Our target was an NAD(P)-dependent oxidoreductase from an unclassified Mesoplasma, possibly just one domain of the enzyme. The site combined glycine-rich loops with exposed backbone, a positively charged loop, a nonpolar helical patch, and a stretch where a leucine sat between acidic residues.

Here is the target sequence: MNKQVLVIGANGHLGQMVVQDLLQNNAKVVTLTRKPFKVTNTTDIVGDPKNYDDVKKAATEVDAIISTVGAGSIDELIAIATNVAKVAAEIKVPLIWSAGAGTLIQKDGTRLIDQPQSNFPAPLAAAIFGHAKVKDLFPTIDELNYVFVSPAFTLDLERPEHSFKLEVTDQVLYNKDDESIIGYLTQAKILVYLVDHYQDYLNKQITSVETD

And here is the starting binder, a nanobody of 126 residues: QVQLQESGGGLVAAGGSLRLSCAASGNTFRLIIMGWYRQAPGKERELVASITSLGRTNYADSVKGRFTISRDNAKNTVYLAMASLKPEDTAVYYCAATDFDFGGLEEPTEEWYLYWGQGTQVTVSS

Modelled complex:
């Protein structure tokens, strides 16, 4: 792809794999990270995504934004998502937002967000309920073009790249063995794929599962 | 569920060395962060060191330069090499881990660690 992409959350595991896949696809990569991102051939901006001006500076001349950012609280995640979404809308580029699986409907008809927040350790609760609030936030932001990307229910570090299916749905997807699982490598490739294909999923929630 | 098992604790003279190990087993998604906490009698549990699956380390100021954390991702095992031990290092040392991606957060706090070992005693005699 002949594009410049901003990655927010690049120091996380998924974020580092996204950056590697972008570079392998001949993208120009800009990162915004709170601590230095030390990867050859990236433009590394140190800053805080809770600061609107830091996001806007990092997004100068980009064609797309991928966020794999996490947060320690619901309020922090919403603040980051608000800034990133407003910048994406202002500069008219797609926002590919890596979320959690908390809003997906499981086989028993329930979602993780249907449970009390106290059933989860605090940072997991922030990720589950925070991304649910981001899902509600994005439609309220004028002129935002986004894709809300939930992984499979289990995201596995050790799985090699695999075939996958990708669907517009709020339902957990299962493979032939009745498992909802995807590796970090495959998930990173989905996020990068969307840089050139987001128009097919515009302003939708999508999810995935490995098929092989 | 992930289970963590510490080993390598014991009694050692001040100035001595020990090496702790912690092996993870169970539901075997690769652990993103592994680390060591310690709790001395009458004190709060505190971080000693942590290491991500990509090799980034974090150390408490009190142990910098004396302790080294490392991990073997293939074995899901974390190690703590402790040198120049002091009586104030006497504590129960707990292995801790999480399979949750922090998305570039600076330093995870204690509540981010979902799995904990039962602890191993380290006693440093003066």
């Amino acid at each position: 792809m002949n594009k410049q992409v901003l990655v927010i959350g690049a120091n996380g595991h998924l974020g580092q794999m996204v950056v590697q896949d972008l570079l392998q696809n001949n993208a120009k990569v800009v990162t915004l990270t709170r601590k230095p991102f030390k990867v050859t051939n990236t433009t590394d901006i140190v800053g805080d995504p809770k600061n609107y001006d830091d996001v806007k500076k990092a997004a100068t001349e980009v064609d797309a934004i991928i966020s794999t950012v996490g947060a320690g609280s619901i309020d922090e995640l919403i603040a980051i998502a608000t800034n990133v979404a407003k910048v994406a809308a202002e500069i008219k580029v797609p926002l590919i937002w890596s979320a959690g699986a908390g809003t997906l409907i499981q086989k028993d008809g329930t979602r993780l967000i249907d449970q009390p927040q106290s059933n989860f350790p605090a940072p997991l609760a922030a990720a589950i309920f925070g991304h649910a609030k981001v899902k509600d936030l994005f439609p309220t932001i004028d002129e935002l073009n986004y894709v809300f990307v939930s992984p499979a229910f289990t995201l596995d570090l050790e799985r090699p790249e695999h075939s996958f299916k990708l669907e517009v749905t709020d339902q957990v997807l299962y493979n032939k063995d009745d498992e909802s699982i995807i590796g970090y490598l495959t998930q990173a490739k989905i996020l990068v794929y969307l840089v050139d294909h987001y128009q097919d999923y515009l302003n939708k929630q999508i999810t995935s599962v490995e098929t092989d | 569920q992930v289970q963590l098992q510490e080993s390598g604790g014991g009694l050692v003279a001040a100035g001595g060395s020990l090496r702790l190990s912690c092996a993870a087993s169970g539901n075997t998604f690769r652990l993103i962060i592994m680390g060591w906490y310690r709790q001395a009698p009458g004190k709060e549990r505190e971080l000693v060191a942590s290491i991500t699956s990509l090799g980034r380390t974090n150390y408490a100021d009190s142990v910098k330069g004396r302790f080294t954390i490392s991990r073997d991702n293939a074995k899901n095992t974390v190690y703590l090499a402790m040198a120049s031990l002091k009586p104030e290092d006497t504590a129960v040392y707990y292995c801790a881990a999480t399979d949750f991606d922090f998305g570039g957060l600076e330093e995870p706090t204690e509540e981010w660690y979902l799995y904990w070992g039962q602890g191993t005693q380290v006693t440093v005699s003066s």

Every structure you will hear about was computed, and every change in binding reflects how a prediction model judged the interface, with nothing measured. Residues are numbered sequentially along each chain, without an antibody numbering scheme.

At the start, the nanobody's first binding loop, CDR1, lay along the target's Asp156, Leu157 and Glu158. CDR2 met the target's His13 and Gln16, while the long CDR3 spread over the glycine-rich loops, Lys35 and the patch around Pro123.

The first design carried I32P, in CDR1, and its predicted affinity for the target decreased. The binder's Ile32 had rested against the target's His13, Leu157 and Tyr184, and with proline there the model could not place the nanobody reliably. Proline has less reach and no backbone NH, so it may have disturbed both the packing and the loop. The starting sequence remained the running best.

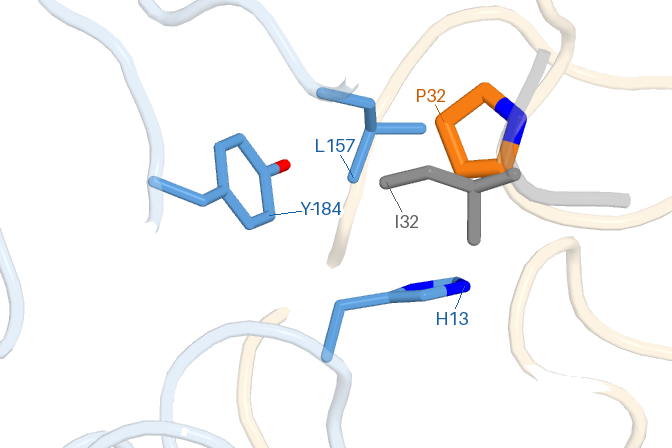
The I32P swap is shown with the old side chain in gray, the new one in orange, and the target's His13, Leu157 and Tyr184 in blue. Dashes in these pictures mark polar contacts in a single prediction; some don't hold up in repeat predictions, and the text doesn't count them.

The next design combined S53G in CDR2 with L105H and E106Y in CDR3, and it was predicted to be a worse binder than the running best. On the binder, Ser53 had hydrogen-bonded to the target's His13, Leu105 had lain against Gly70 and Ala71, and Glu106 against Lys35. Glycine cannot supply serine's hydroxyl, but with three swaps and no dependable complex, none can be singled out.

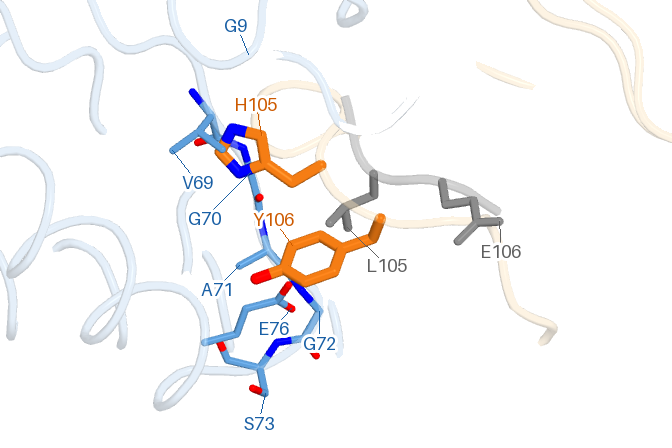
L105H and E106Y are laid onto the earlier pose, near target residues Val69 to Ser73 and Glu76.

Benchmarked against the running best, the design with D101I and W112Y, both in CDR3, ranked lower for predicted binding. The binder's Asp101 had hydrogen-bonded to the backbone of the target's His13 and Leu14, while Trp112 had covered the target's Ala71, Gly72 and Pro123. The new placement was uncertain. An isoleucine side chain cannot accept hydrogen bonds, and tyrosine offers less surface than tryptophan, so either could have contributed.

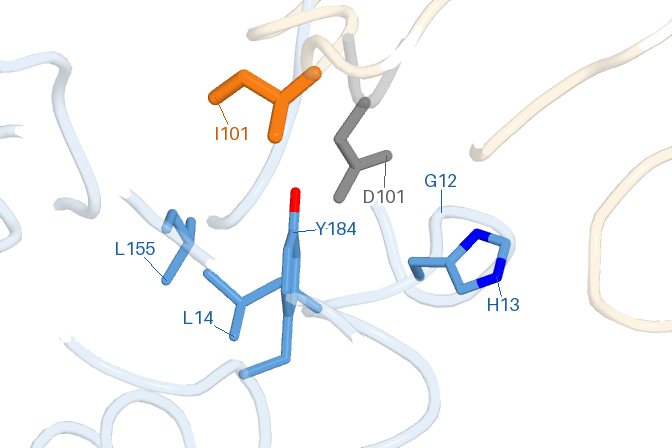
D101I is laid onto the earlier pose, beside the target's Gly12, His13, Leu14 and Tyr184.

With F29V alone, in CDR1, modelled affinity for the target was roughly maintained. The binder's Phe29 had leaned on the target's Asp156, whereas the smaller valine found no consistent partner. Elsewhere, the binder's Glu107 gained packing against the target's Lys35. The aromatic ring seemed dispensable, but the running best stayed as it was.

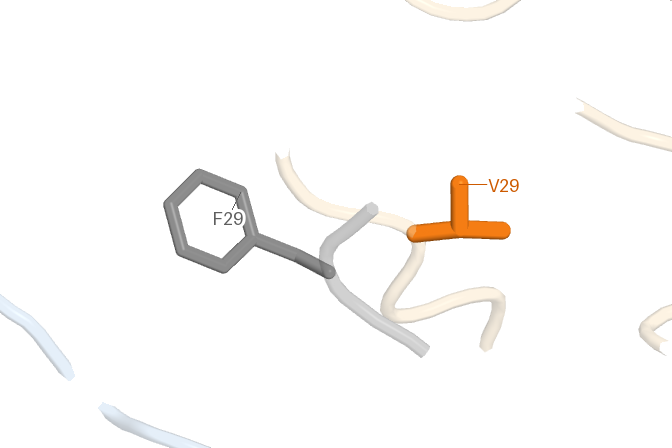
F29V is shown with the old binder laid onto the new pose, and no target residue close enough to draw.

Then F29V came together with R30G in CDR1 and E106D in CDR3, and this design was predicted to be a far better binder than the running best. The binder's Val29 now sat against the target's Asp156 and formed a backbone-to-backbone hydrogen bond with Leu157. Where Arg30 had pressed on the target's Leu157 and Glu158, Gly30 only grazed Leu157. The binder's Asp106 contacted the target's Arg34 as well as Lys35.

Perhaps glycine let the CDR1 backbone settle against the target, and perhaps the shorter acid fitted the basic loop better. Valine alone had made little difference, but we cannot divide the credit further. All three swaps were carried forward.

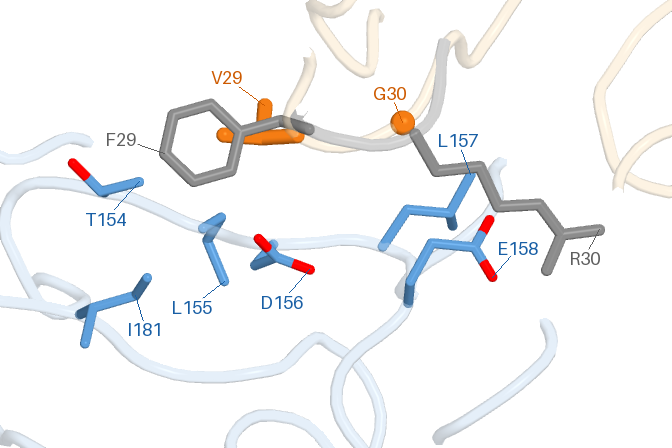
F29V and R30G are shown along target residues Thr154 to Glu158.

Against this new running best, the G104Y design ranked far lower for computed binding. The binder's Gly104, in CDR3, had just brushed the target's Asn11 and Gly12, and with tyrosine no convincing complex emerged. The likely reading is that a bulky ring did not suit a place where the two backbones passed so close.

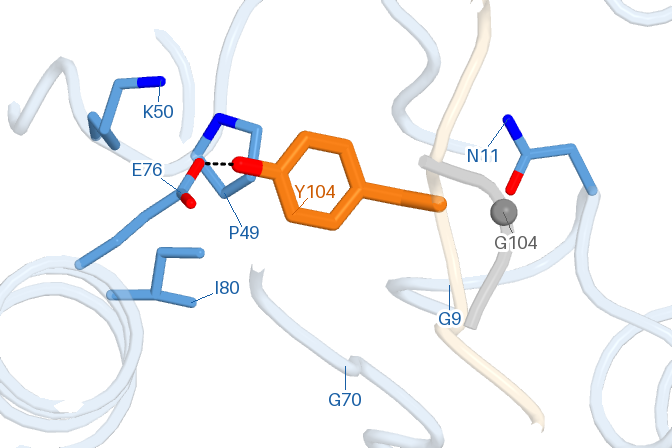
G104Y is shown among the target's Gly9, Asn11, Pro49, Gly70 and Ile80.

For the design with V29S and E106 restored by D106E, predicted affinity decreased sharply. The binder's Ser29 only skimmed the target's Asp156 and Glu158, without valine's packing or the backbone bond to Leu157. Glu106 still lay against the target's Arg34 and Lys35, and the binder's Phe100 gained contact with Pro123. The visible loss was thus in CDR1, although the longer acid may also have cost something.

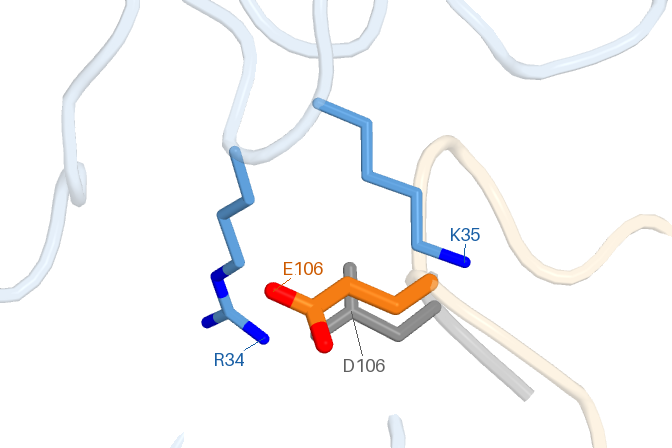
D106E is shown beside the target's Arg34 and Lys35.

The design with D106T alone was expected to be a far worse binder than the running best. The binder's Asp106 had nestled against the target's Arg34 and Lys35, and with threonine the model lost confidence in the whole arrangement. This swap isolated the position, and it suggests that the basic loop favored a negative charge over a neutral, branched side chain.

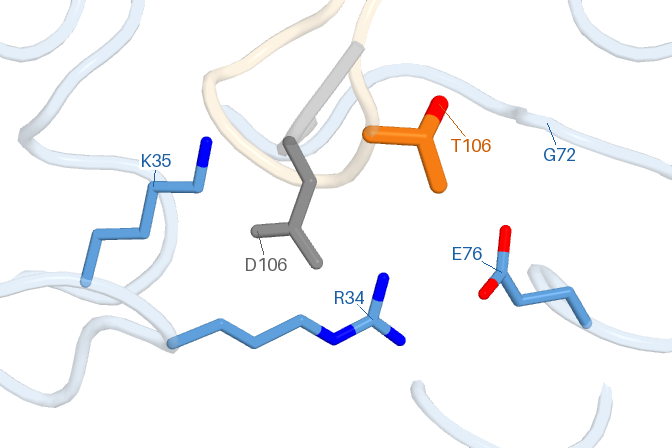
D106T is shown with the target's Arg34, Lys35, Gly72 and Glu76.

Set beside the running best, the design with D101S and F102S in CDR3 ranked far lower for predicted binding. The binder's Asp101 had held the backbone of the target's His13 and Leu14, while Phe102 had made only glancing contact with Gly70, Ala71 and Pro123. No reliable pose remained. A carboxylate suits the exposed NH groups at the start of a helix, so losing it is a plausible cause, though it was not tested alone.

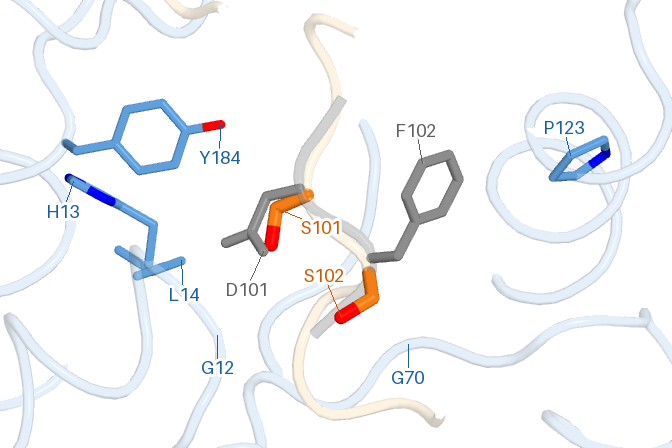
D101S and F102S are laid onto the earlier pose, near the target's His13, Leu14, Gly70 and Pro123.

With V29S, R56N and L105G, one swap in each loop, computed affinity decreased. The binder's Ser29 lay against the target's Glu158, again without the backbone bond to Leu157. Arg56 had hydrogen-bonded to the target's Asn11, whereas Asn56 scarcely reached Gln16. Gly105 gave up leucine's packing on the target's Gly70 and Ala71 for a faint contact with Arg34. The binder's Trp112 also left the target's Ala71 and Gly72, and Phe100's new contact with Pro123 apparently did not make up for these scattered losses.

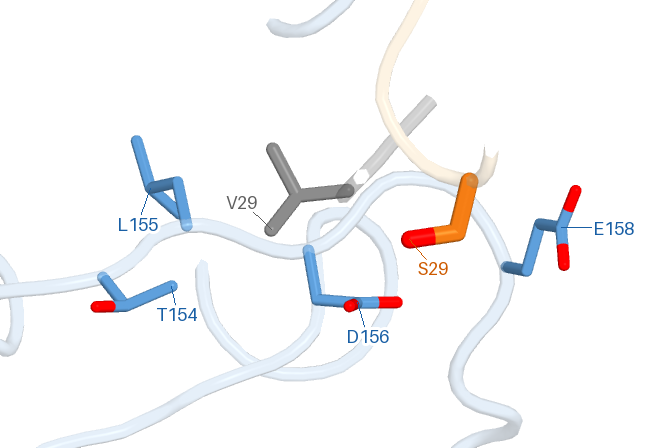
V29S is shown beside the target's Thr154, Leu155, Asp156 and Glu158.

The design pairing R56S in CDR2 with F100Y in CDR3 was modelled as a better binder than the running best. The binder's Ser56 lost arginine's hydrogen bond to the target's Asn11 and made no lasting contact. Tyr100 rested on the target's Leu124, where phenylalanine had reached both Leu124 and Ala127. These contacts do not explain the gain. Both swaps were carried forward.

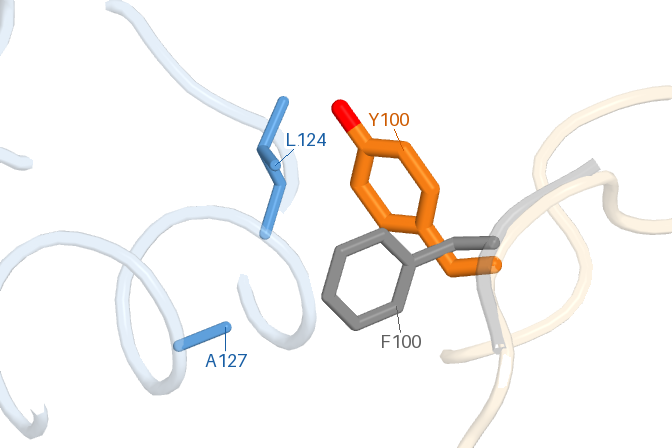
F100Y is shown beside the target's Leu124 and Ala127.

Compared with that updated running best, the design with L54T, D101L and G104H ranked far lower for modelled binding. In CDR2, Leu54 had lain against the target's His13 and Gln16. In CDR3, Asp101 had bonded to the target's backbone, and Gly104 had grazed Gly9, Asn11 and Gly12. The variant could not be placed with confidence. Removing the acid and enlarging the glycine both echoed earlier losses, so threonine's own effect remained unknown.

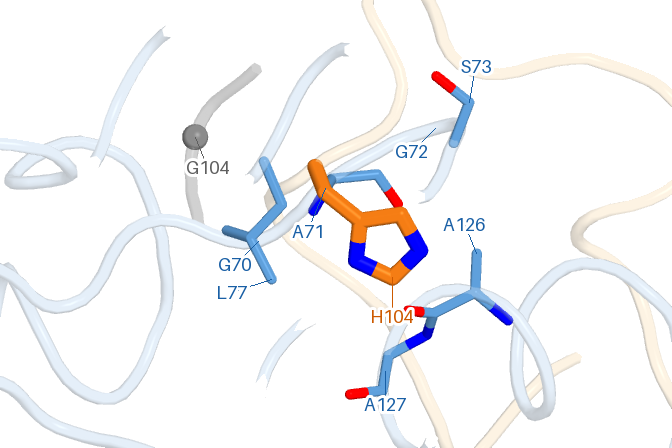
G104H is laid onto the earlier pose, near target residues Gly70 to Ser73, Ala126 and Ala127.

For the design with L54Q and D101W, predicted affinity fell steeply. No trustworthy complex replaced the one in which the binder's Leu54 and Asp101 had both met the target's His13. A large indole seems a poor substitute for a small acid facing backbone NH groups, though glutamine may have hurt too.

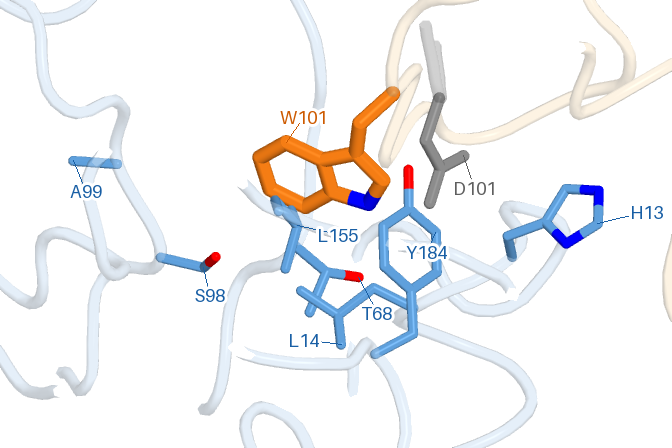
D101W is shown among the target's His13, Leu14, Thr68, Leu155 and Tyr184.

The design with G30R and L31F, both in CDR1, was computed to be a worse binder than the running best. The restored Arg30 contacted the target's Leu157 and formed a salt bridge with Glu158, while Phe31, like leucine before it, hardly touched Leu157. However, the binder's Val29 lost its backbone bond to Leu157. That fits the idea that glycine permitted the backbone pairing, and it shows that a design can gain a salt bridge and still rank lower.

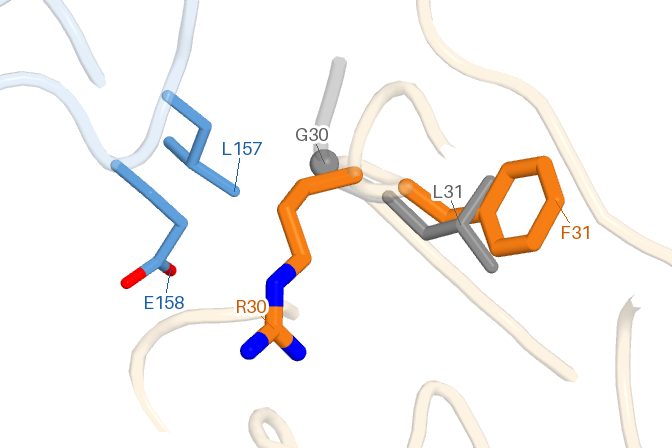
G30R and L31F are shown beside the target's Leu157 and Glu158.

Benchmarked against the running best, the design with I32F, D99P and L105I ranked far lower for expected binding. The binder's Ile32 had packed against the target's His13 and Tyr184, Asp99 in CDR3 had lightly touched Tyr184, and Leu105 had covered Gly70 and Ala71. The new pose was too uncertain to read. Added bulk, a stiffened backbone or altered branching could each have spoiled the fit.

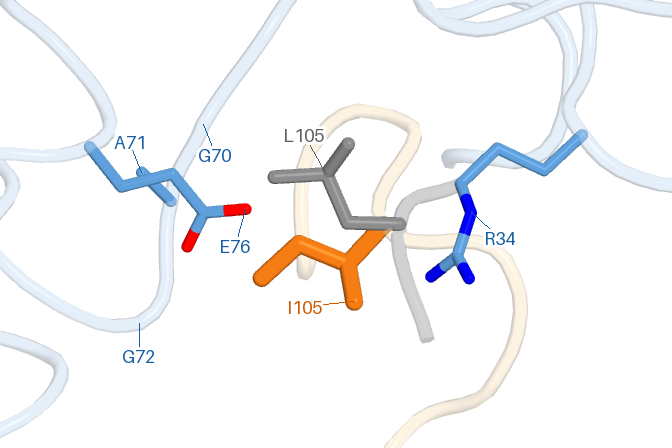
L105I is shown with the target's Arg34, Gly70, Ala71, Gly72 and Glu76.

With F102G alone, in CDR3, predicted affinity for the target increased. In the running best, the binder's Phe102 had rested on the target's Pro123 and made a backbone-to-backbone hydrogen bond with Gly70. Glycine kept that bond without the ring. Nearby, the binder's Tyr100 gained a hydrogen bond to the backbone of the target's Ala71, and Gly103 paired its backbone with the target's Gly12. In exchange, Asp101 lost its packing on His13 and its bond to Leu14. A smaller, more flexible residue probably let CDR3 follow the glycine-rich loops more closely, and the swap was kept.

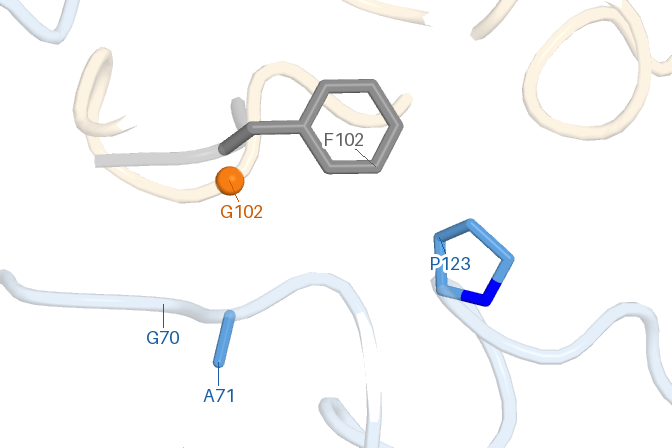
F102G is shown beside the target's Gly70, Ala71 and Pro123.

The design with I33Q in CDR1 and S53G and S56Y in CDR2 was predicted to be a far worse binder than the running best. Neither Ile33 nor Ser56 had consistently touched the target, but the binder's Ser53 had hydrogen-bonded to the target's His13 and leaned on Leu157. As with the earlier design containing S53G, no secure pose was found. That makes the lost hydroxyl a suspect, although the other swaps might have reshaped the loops.

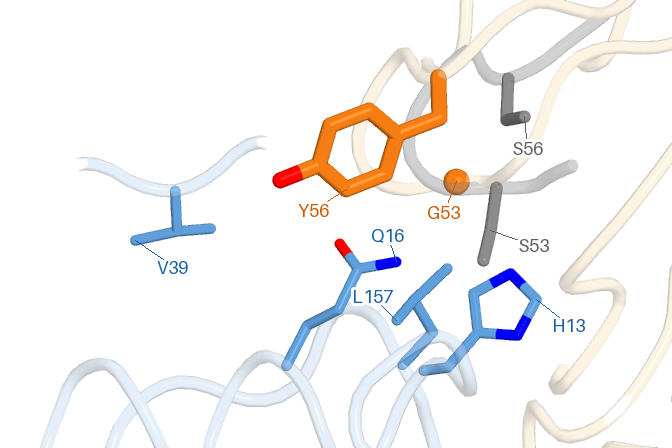
S53G and S56Y are shown with the target's His13, Gln16, Val39 and Leu157.

The best design overall therefore carried F29V, R30G, R56S, F100Y, F102G and E106D. It ranked far above the start for predicted binding, and the model was confident of its interface.

Here is its sequence: QVQLQESGGGLVAAGGSLRLSCAASGNTVGLIIMGWYRQAPGKERELVASITSLGSTNYADSVKGRFTISRDNAKNTVYLAMASLKPEDTAVYYCAATDYDGGGLDEPTEEWYLYWGQGTQVTVSS

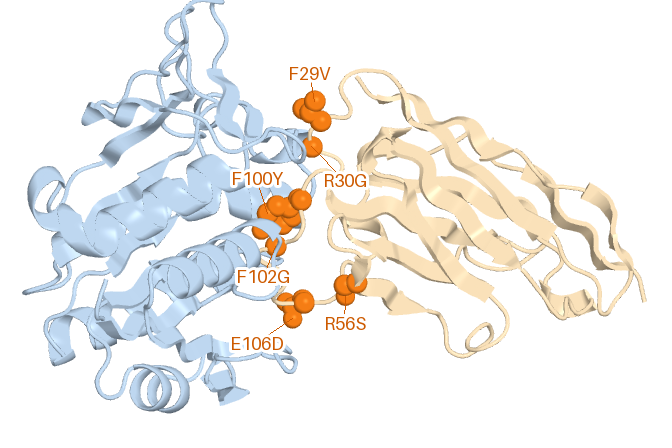
The whole final complex is shown with the target in pale blue, the binder in pale orange, and the side chains that differ from the start as orange spheres.

So what did this target want from a binder? Above all, the predictions favored hydrogen bonds to its backbone. In CDR1, that meant Val29 followed by Gly30, with the valine's backbone bonded to the target's Leu157. In CDR3, it meant Tyr100, Asp101, Gly102 and Gly103, bonded respectively to the target's Ala71, His13, Gly70 and Gly12, with another glycine at 104.

Around the target's His13, the favored binder kept the aliphatic Ile32 and Leu54 and the small, polar Ser53. Facing the basic loop it placed acids: Asp106 formed a salt bridge with the target's Arg34, despite the like charge of the target's Glu76 nearby, and Glu107 formed one with Lys35. The binder's Leu105 lay against the target's Arg34 and Pro49, while Tyr100, Glu111, Trp112 and Leu114 covered the nonpolar target patch from Pro121 to Ala127.

The clearest things to avoid, each tested alone, were proline at binder position 32, tyrosine at 104 and threonine at 106. The predictions also went against every design that replaced Asp101 or Ser53, put serine at 29 or restored arginine at 30, although those swaps always came with others.